Q: A lysine stands on a helix of the target, with a phenylalanine one turn before it and glutamates one turn after. The target is an ArnR1-like winged helix-turn-helix domain-containing protein from the TACK group, and the binder is an antibody Fv.

The target sequence is: MWWRLLKFKRSYYEIIYDILRFCVKPRRISGIAQHCNLNTVNAKKYLEELTRKGLIKKIDDSYITSEKGFEYLKAFEEFYRLLFA

The starting binder is: VH: DVQLQESGPSLVKPSQTLSLTCSVTGDSVTSRGWSWIRKFPGNRLEYMGYVKLDGDTVYNPSLKSRISITRDTSKNQYYLDLNSVTTEDTATYYCANYQLEYWGQGTLVTVSA VL: DIVLTQSPATLSVTPGNSVSLSCRASQSVSFFLHWYQQKSHESPRLLIKFAEELASGIPSRFSGSGSGTDFTLSINSVETEDFGMYFCQQSLGSIGTFGGGTKLEIK

Predicted structure:
Amino acid sequence: MWWRLLKFKRSYYEIIYDILRFCVKPRRISGIAQHCNLNTVNAKKYLEELTRKGLIKKIDDSYITSEKGFEYLKAFEEFYRLLFA
Amino acid sequence: DVQLQESGPSLVKPSQTLSLTCSVTGDSVTSRGWSWIRKFPGNRLEYMGYVKLDGDTVYNPSLKSRISITRDTSKNQYYLDLNSVTTEDTATYYCANYQLEYWGQGTLVTVSA
Amino acid sequence: DIVLTQSPATLSVTPGNSVSLSCRASQSVSFFLHWYQQKSHESPRLLIKFAEELASGIPSRFSGSGSGTDFTLSINSVETEDFGMYFCQQSLGSIGTFGGGTKLEIK
């Protein structure tokens, strides 16, 4: 993703993007933490908030991006295209 | 298992309103976003618009002055109204969910004098 | 408007051989690219979602690849039931658009 190339500290919204992008397929919390470069405590906090907002669904021990979550991904892509195109 | 079925007239005269119904079974009409798609003669597909979970709608700009998508939670149905049709609106009309995973059978609507 | 250009328009293949179908977008659609099959007198059937993810119930001989502007649908060892139309569709824009289709026919 473009912000990774800039080597800046990720914003809250970029971390949410990374989580939702990874969870297009069902993922467990340990995989999410590893992929998104988060410790498990922070990953759990993000996942609880994302679940509360309806951006991600928890099914058993896995998380999958919801329809609302896909709308977030689309909006984020359009925002960054306009800002950095 | 989600199932969709279109219903409505097969023939509509120019300048009239084309009105179609999609009946949804196996899921609530309020649990997902729902779409209308049409396929013209010659195999061209067009995404017409959709209604979101919250009831808000998004329409193809080419149709925005003519199209309306609504839903009825008590009947578990959603609807397409396309105003002021011309022969260029002749197509097979499909209902589908927002992500286009589930499709109805399609219904051919001919616009002819 | 995001235009999707599919090539070739028609692809003739002997069953058992493998094929690749191309979809090219006029601007980046990231991974928001999906593939559909439509046989005569049937509704479209989702094959691949989000560029690479096989849809539920779709045989593993179908696969997708690509990101951004260039996407490929691959069918390994084409079977007789695979003949028909194939469409790509992007969902990044507020209203999705479809490619013009590729007809897969028996050689």

How do they meet?

A: All structures and outcomes here are computed predictions, and real binding may differ. Binder residues carry H: or L: for the heavy or light chain, numbered sequentially along each, and target residues have no prefix. The lysine is K74. The light chain covers it, F70 and E77, and reaches across to R21, V24 and K25. The heavy chain gathers around E67.

Q: In CDR-L3, L:L92 rests against K74 and E77. What does L:L92I do?

A: It scores below the starting design, and the model cannot place the binder with confidence. Isoleucine branches closer to the backbone and may fit less well, but no reliable contacts show this.

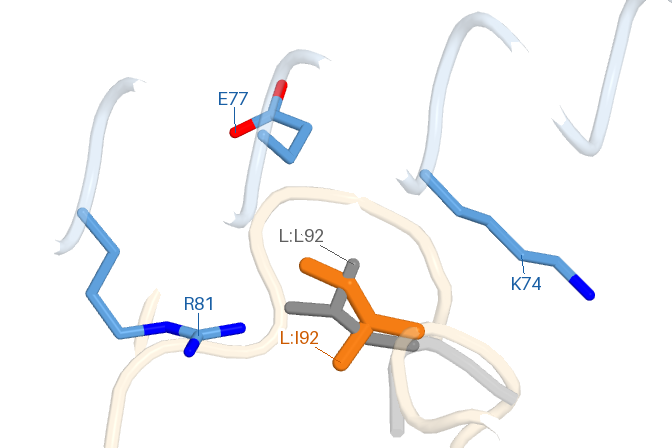
L:L92I near K74, E77 and R81, with the old side chain gray, the new one orange and target residues blue. Only one of the repeated predictions is pictured each time, with dashes for its possible hydrogen bonds; the text counts only contacts that most of the models share.

Q: H:G33 in CDR-H1 hydrogen-bonds to E67 through its backbone. H:Y98 in CDR-H3 lies against E67 and hydrogen-bonds to E71 and K74. What about H:G33N with H:Y98I?

A: The modelled interaction gets weaker, and the pose is again uncertain. Losing the tyrosine's ring and hydroxyl could matter, though either substitution may be responsible.

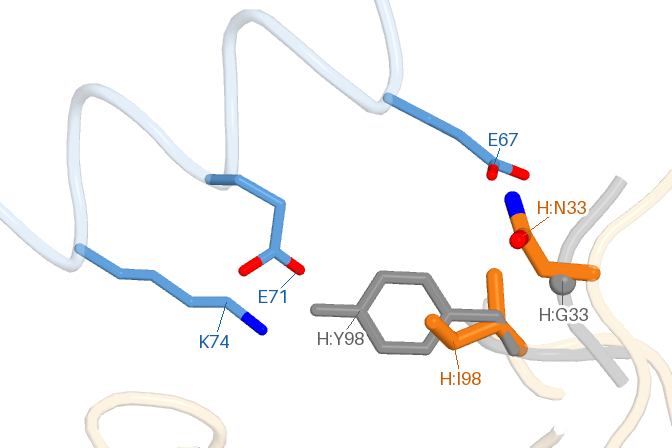
H:Y98I and H:G33N laid onto the earlier pose, beside E67, E71 and K74.

Q: Suppose H:G33S, at the backbone bond to E67, comes with L:L92F, over K74 and E77.

A: This variant scores above the start and becomes the running best. H:S33 hydrogen-bonds to E67, a natural pairing of hydroxyl and carboxylate. L:F92 covers K74 and E77, probably offering their hydrocarbon stems a broader surface. Nearby, L:F32 trades L73 for F70, and H:Y98 loses its bond to E71. The credit belongs to the pair.

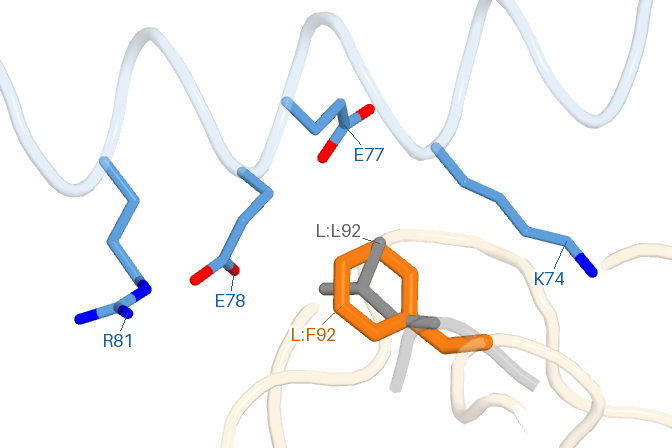
L:L92F beside K74, E77, E78 and R81.

Q: L:E53 in CDR-L2 leans on K25. How does L:E53I fare?

A: The modelled interaction gets stronger, so the substitution is carried forward. Isoleucine keeps K25 and adds V24. The glutamate shows no salt bridge despite the neighbouring lysine, so nonpolar contact with the valine and the lysine's stem seems the better use of this position.

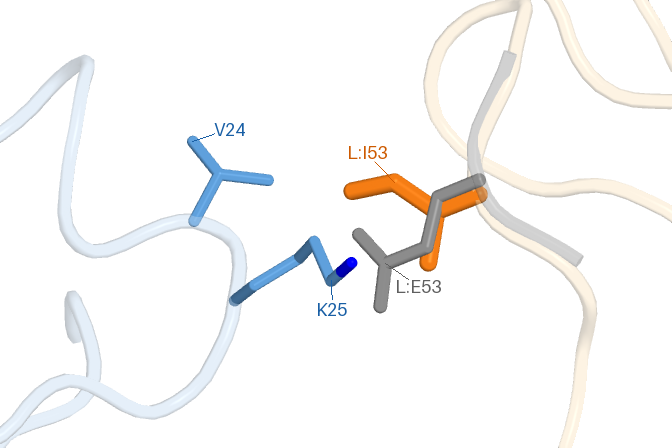
L:E53I beside V24 and K25.

Q: In the running best, H:L53 of CDR-H2 only grazes E67. And with H:L53M?

A: The score is essentially unchanged, and leucine stays. Methionine also just brushes E67, so its flexibility apparently finds nothing more to hold.

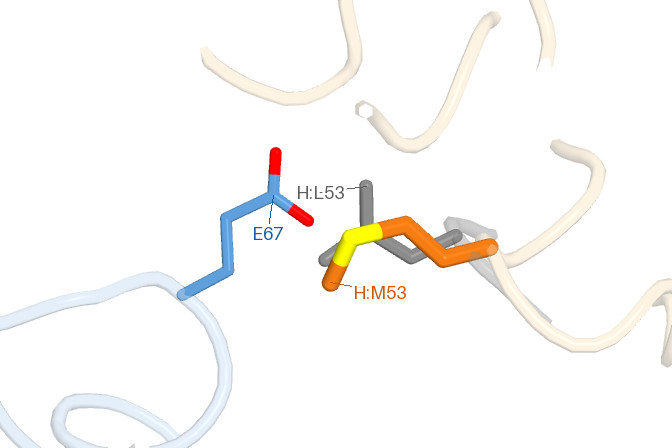
H:L53M near E67.

Q: L:F32 in CDR-L1 sits against F70 and K74, and L:F92 against K74. What comes of L:F32Y plus L:F92I?

A: Together they score below the running best. The tyrosine touches K74 and E77 but leaves F70, while the isoleucine hardly reaches K74. Poorer cover of this helix is a plausible cause, with neither substitution isolated.

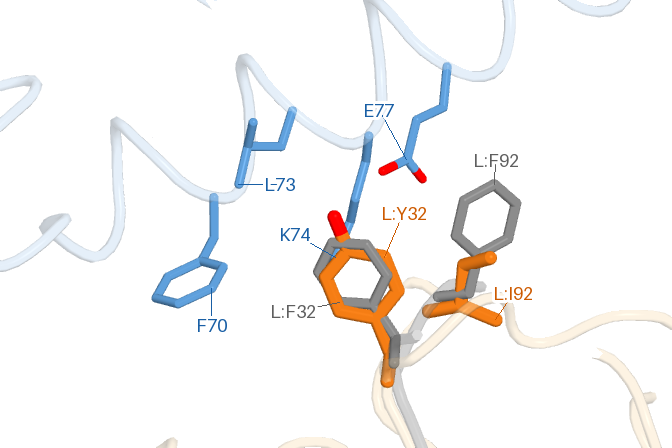
L:F32Y and L:F92I among F70, L73, K74 and E77.

Q: H:R32 in CDR-H1 makes only glancing contact with E67. What happens with H:R32N?

A: The modelled interaction weakens. Asparagine is just as marginal, and neighbouring H:S33 loses the backbone bond it has been making to E67 alongside its side-chain bond. The cost may come indirectly, through the shape of the loop.

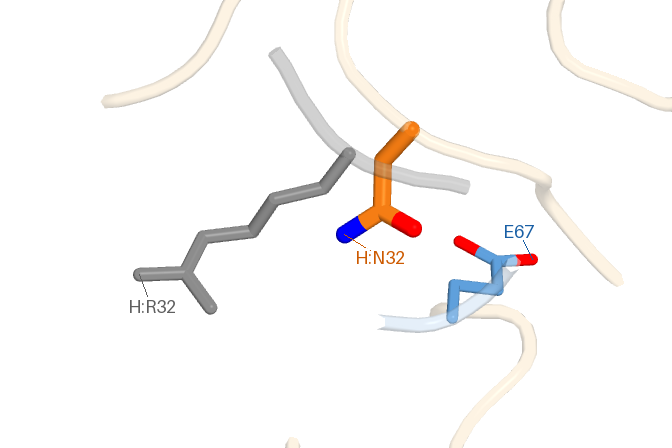
H:R32N near E67.

Q: What if H:R32N is combined with H:W34R and H:L53A? The old arginine and leucine skim E67, and the tryptophan has no lasting target contact.

A: The trio scores above the running best, and all three are kept. H:N32 still skims E67, while H:R34 and H:A53 hold no steady contact. The visible difference is at H:Y98, which gives up its bond to K74 and settles against E67 and F70. Since H:R32N alone is unfavorable, its companions presumably matter, perhaps by reshaping the loops around that tyrosine.

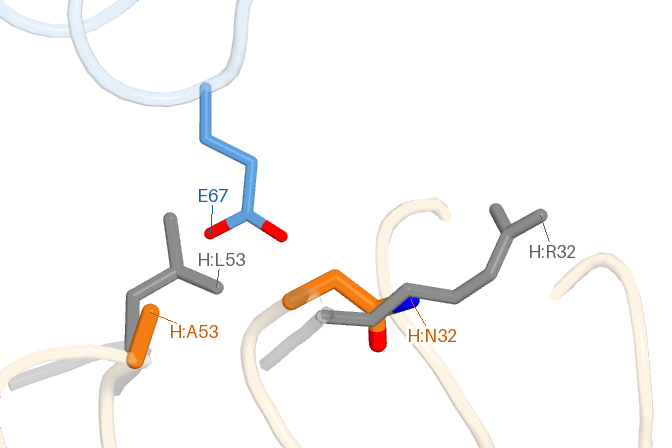
H:R32N and H:L53A near E67.

Q: So H:Y98 lies on E67 and F70, and L:F32 on F70 and K74. What follows from H:Y98F with L:F32N?

A: The modelled interaction becomes much weaker, with no dependable pose. The variant removes a hydroxyl on one side of F70 and a whole ring on the other. The ring looks the larger loss, but that is an inference.

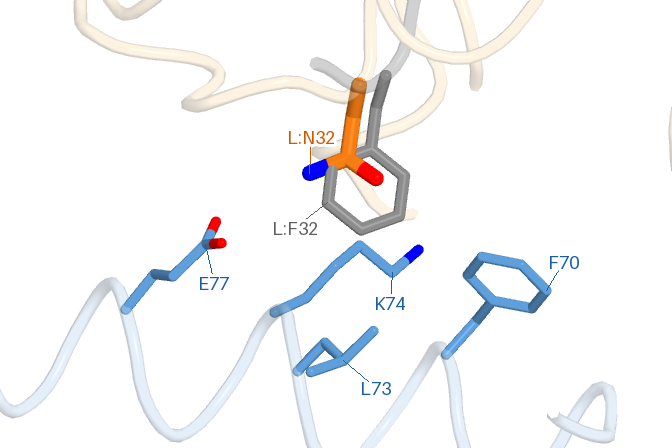
L:F32N among F70, L73, K74 and E77.

Q: Take H:Y98R, at the same spot on E67 and F70, with L:S91R in CDR-L3, where the serine's backbone bonds to K74.

A: That scores far below the running best. L:R91 keeps the backbone bond, but H:R98 brings a positive charge close to K74, which likely repels it. Both bonds from H:S33 to E67 disappear, and L:F32 slides from F70 to L73.

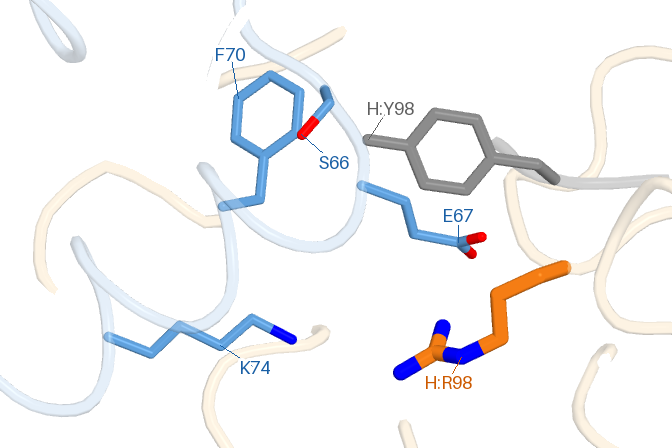
H:Y98R beside S66, E67, F70 and K74.

Q: How about H:Y98W, over E67 and F70, together with L:F92Q, over K74 and E77?

A: A weaker modelled interaction results. Tryptophan keeps both contacts and adds S66, but glutamine scarcely meets K74, and L:F32 loses F70. The light-chain losses may outweigh anything the larger ring offers.

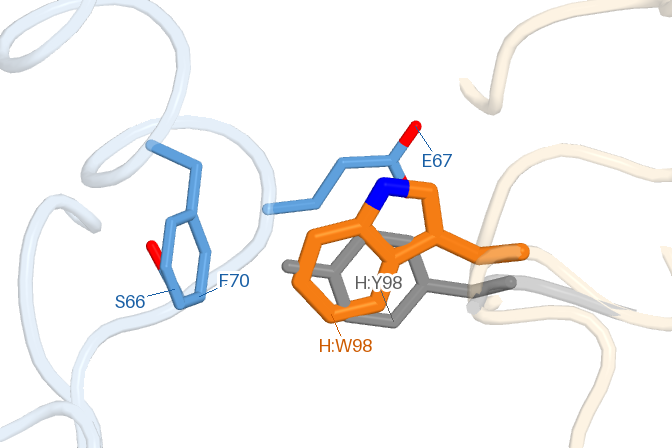
H:Y98W beside S66, E67 and F70.

Q: H:S33 bonds twice to E67, H:Y98 covers E67 and F70, and L:S30 in CDR-L1 hydrogen-bonds to E77. What do H:S33G, H:Y98D and L:S30F do?

A: The score falls far below the running best. Glycine keeps only a faint touch on E67, and aspartate puts a negative charge beside that glutamate. L:F30 lies against E77 and R81 in place of the hydrogen bond, while L:F31 loses V24 and L:F32 picks up L73. Lost bonds and charge repulsion probably both contribute.

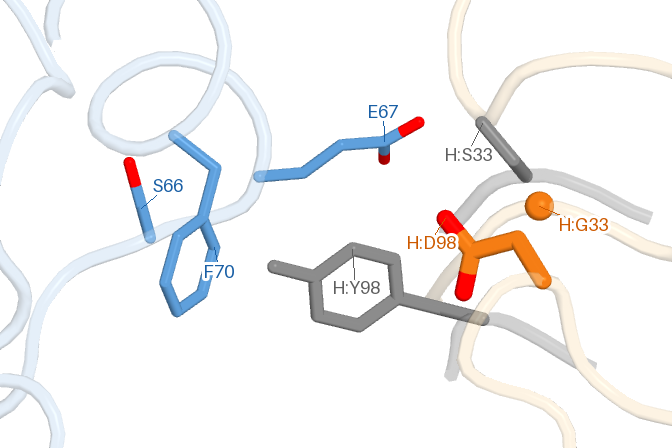
H:Y98D and H:S33G near S66, E67 and F70.

Q: L:F31 in CDR-L1 rests on R21 and V24. What if L:F31L accompanies H:Y98K, which replaces the ring on E67 and F70?

A: The modelled interaction is much weaker, and the binder shifts. The lysine finds no stable partner, and the leucine retains only R21. H:S33 lets go of E67, and L:F50 of V24. A new salt bridge from L:E52 to K25 and a backbone bond from L:F92 to K74 do not compensate, which suggests that the two rings help hold the pose.

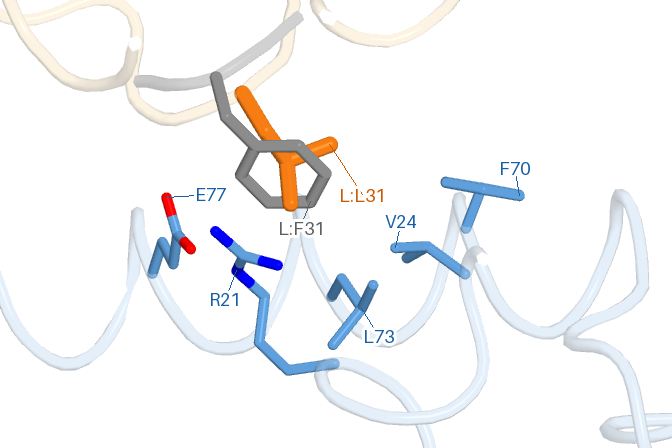
L:F31L among R21, V24, F70, L73 and E77.

Q: What does L:F32L do alone, where the ring meets F70 and K74?

A: It scores below the running best. Leucine reaches both residues, yet L:F50 and L:I53 lose V24. The ring may therefore help seat the neighbouring CDR-L2, beyond making its own contacts.

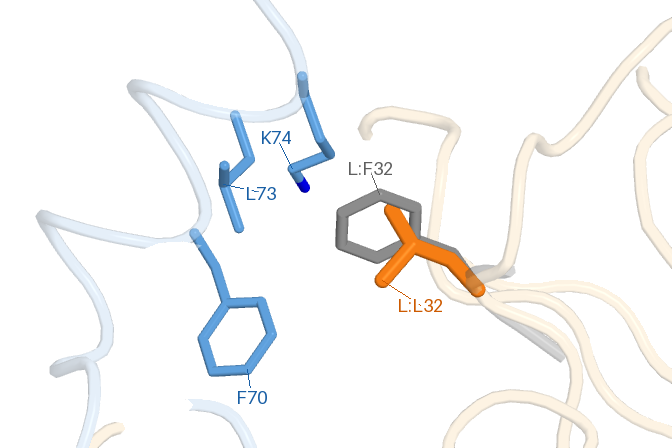
L:F32L beside F70, L73 and K74.

Q: And L:F92G, at the ring covering K74 and E77?

A: The modelled interaction gets weaker. Glycine has no side chain to lay over them and barely meets K74. L:F32 also loses F70, hinting that the two phenylalanines support each other.

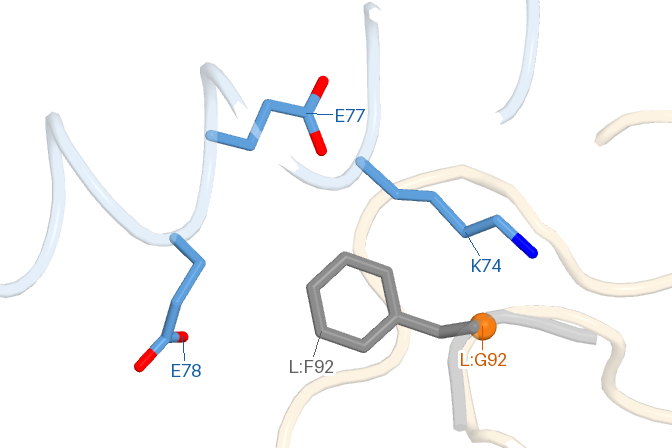
L:F92G near K74, E77 and E78.

Q: H:N32 brushes E67, and L:I53 sits on V24 and K25. How do H:N32R and L:I53Y compare?

A: The pair scores below the running best. Arginine still brushes E67, and tyrosine touches both V24 and K25, so the contacts do not explain the drop.

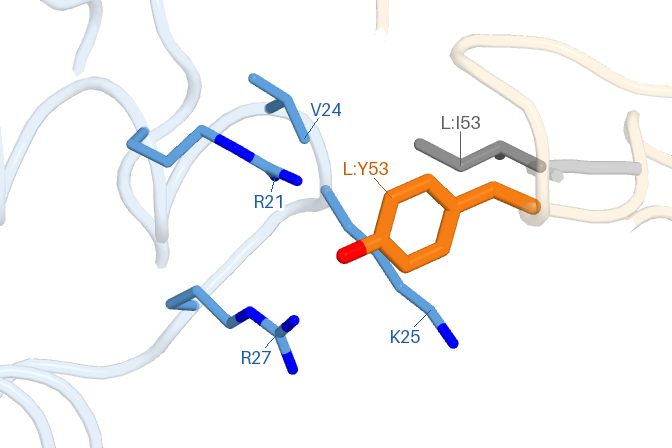
L:I53Y beside R21, V24, K25 and R27.

Q: What about L:F92Q by itself, replacing the ring on K74 and E77?

A: Here the modelled interaction weakens. Glutamine loses E77 and only grazes K74. Although it could hydrogen-bond to either, a broad nonpolar face appears to suit them better. This could also account for the earlier drop alongside H:Y98W, leaving the tryptophan's own effect unresolved.

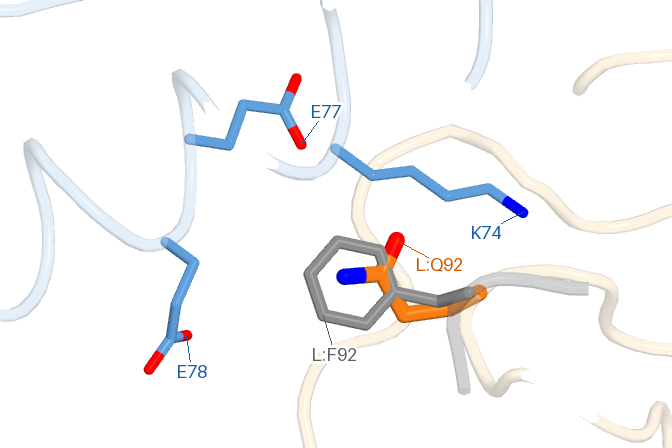
L:F92Q near K74, E77 and E78.

Q: H:S33G and L:F92L restore the starting residues where serine bonds to E67 and phenylalanine covers K74 and E77. What happens?

A: The variant scores far below the running best. Leucine still touches K74 and E77, but glycine has no steady hold on E67. H:Y98 leaves E67 and F70 to bond with K74 again, and L:F32 moves from F70 to L73. The serine and phenylalanine together seem to maintain the arrangement around F70.

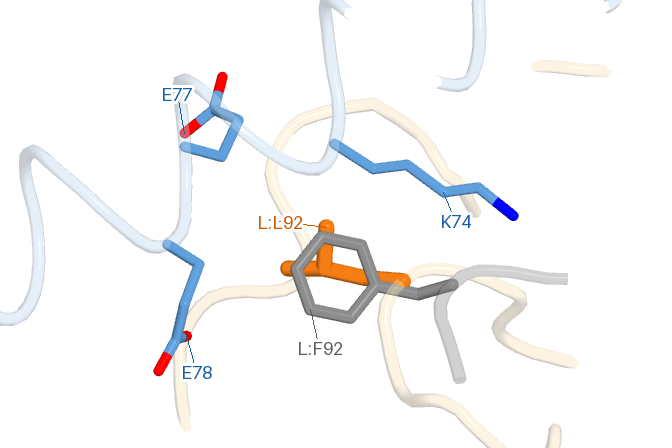
L:F92L beside K74, E77 and E78.

Q: Which design is best overall?

A: The one carrying H:R32N, H:G33S, H:W34R, H:L53A, L:E53I and L:L92F. It scores far above the start, and its interface is predicted with confidence.

Its sequence is: VH: DVQLQESGPSLVKPSQTLSLTCSVTGDSVTSNSRSWIRKFPGNRLEYMGYVKADGDTVYNPSLKSRISITRDTSKNQYYLDLNSVTTEDTATYYCANYQLEYWGQGTLVTVSA VL: DIVLTQSPATLSVTPGNSVSLSCRASQSVSFFLHWYQQKSHESPRLLIKFAEILASGIPSRFSGSGSGTDFTLSINSVETEDFGMYFCQQSFGSIGTFGGGTKLEIK

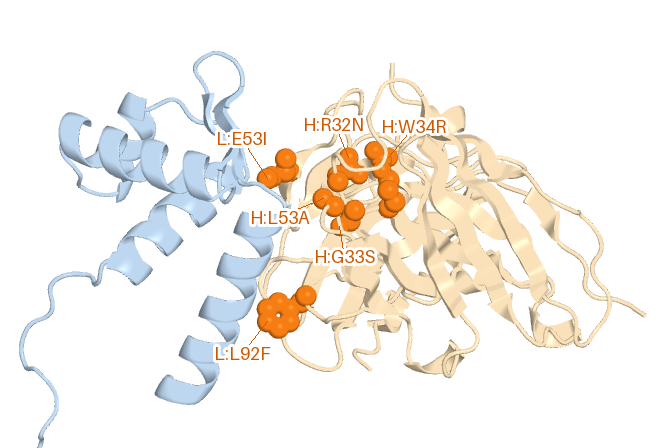
The final complex, with the target pale blue, the binder pale orange and side chains that differ from the start as orange spheres.

Q: What does this target want from a binder?

A: The predictions favor aromatic cover along the helix bearing F70 and K74: H:Y98 on E67 and F70, L:F32 on F70 and K74, and L:F92 on K74 and E77. Single substitutions support both light-chain rings, whereas H:Y98 changes only in combinations. Around V24, they favor nonpolar side chains, with L:F31 also reaching R21, L:F50 reaching F70 and L:I53 reaching K25.

Hydrogen bonds in the best design come from small residues: H:S33 to E67, L:S30 to E77 and the L:S91 backbone to K74. H:N32, H:R34 and H:A53 are favored only as a group, probably for an indirect effect.

The predictions argue against shrinking L:F32 or L:F92, making L:F92 polar, or removing the H:S33 hydroxyl along with a nearby ring. Charge of either sign at H:Y98 also looks best avoided, since that position lies between acidic E67 and basic K74.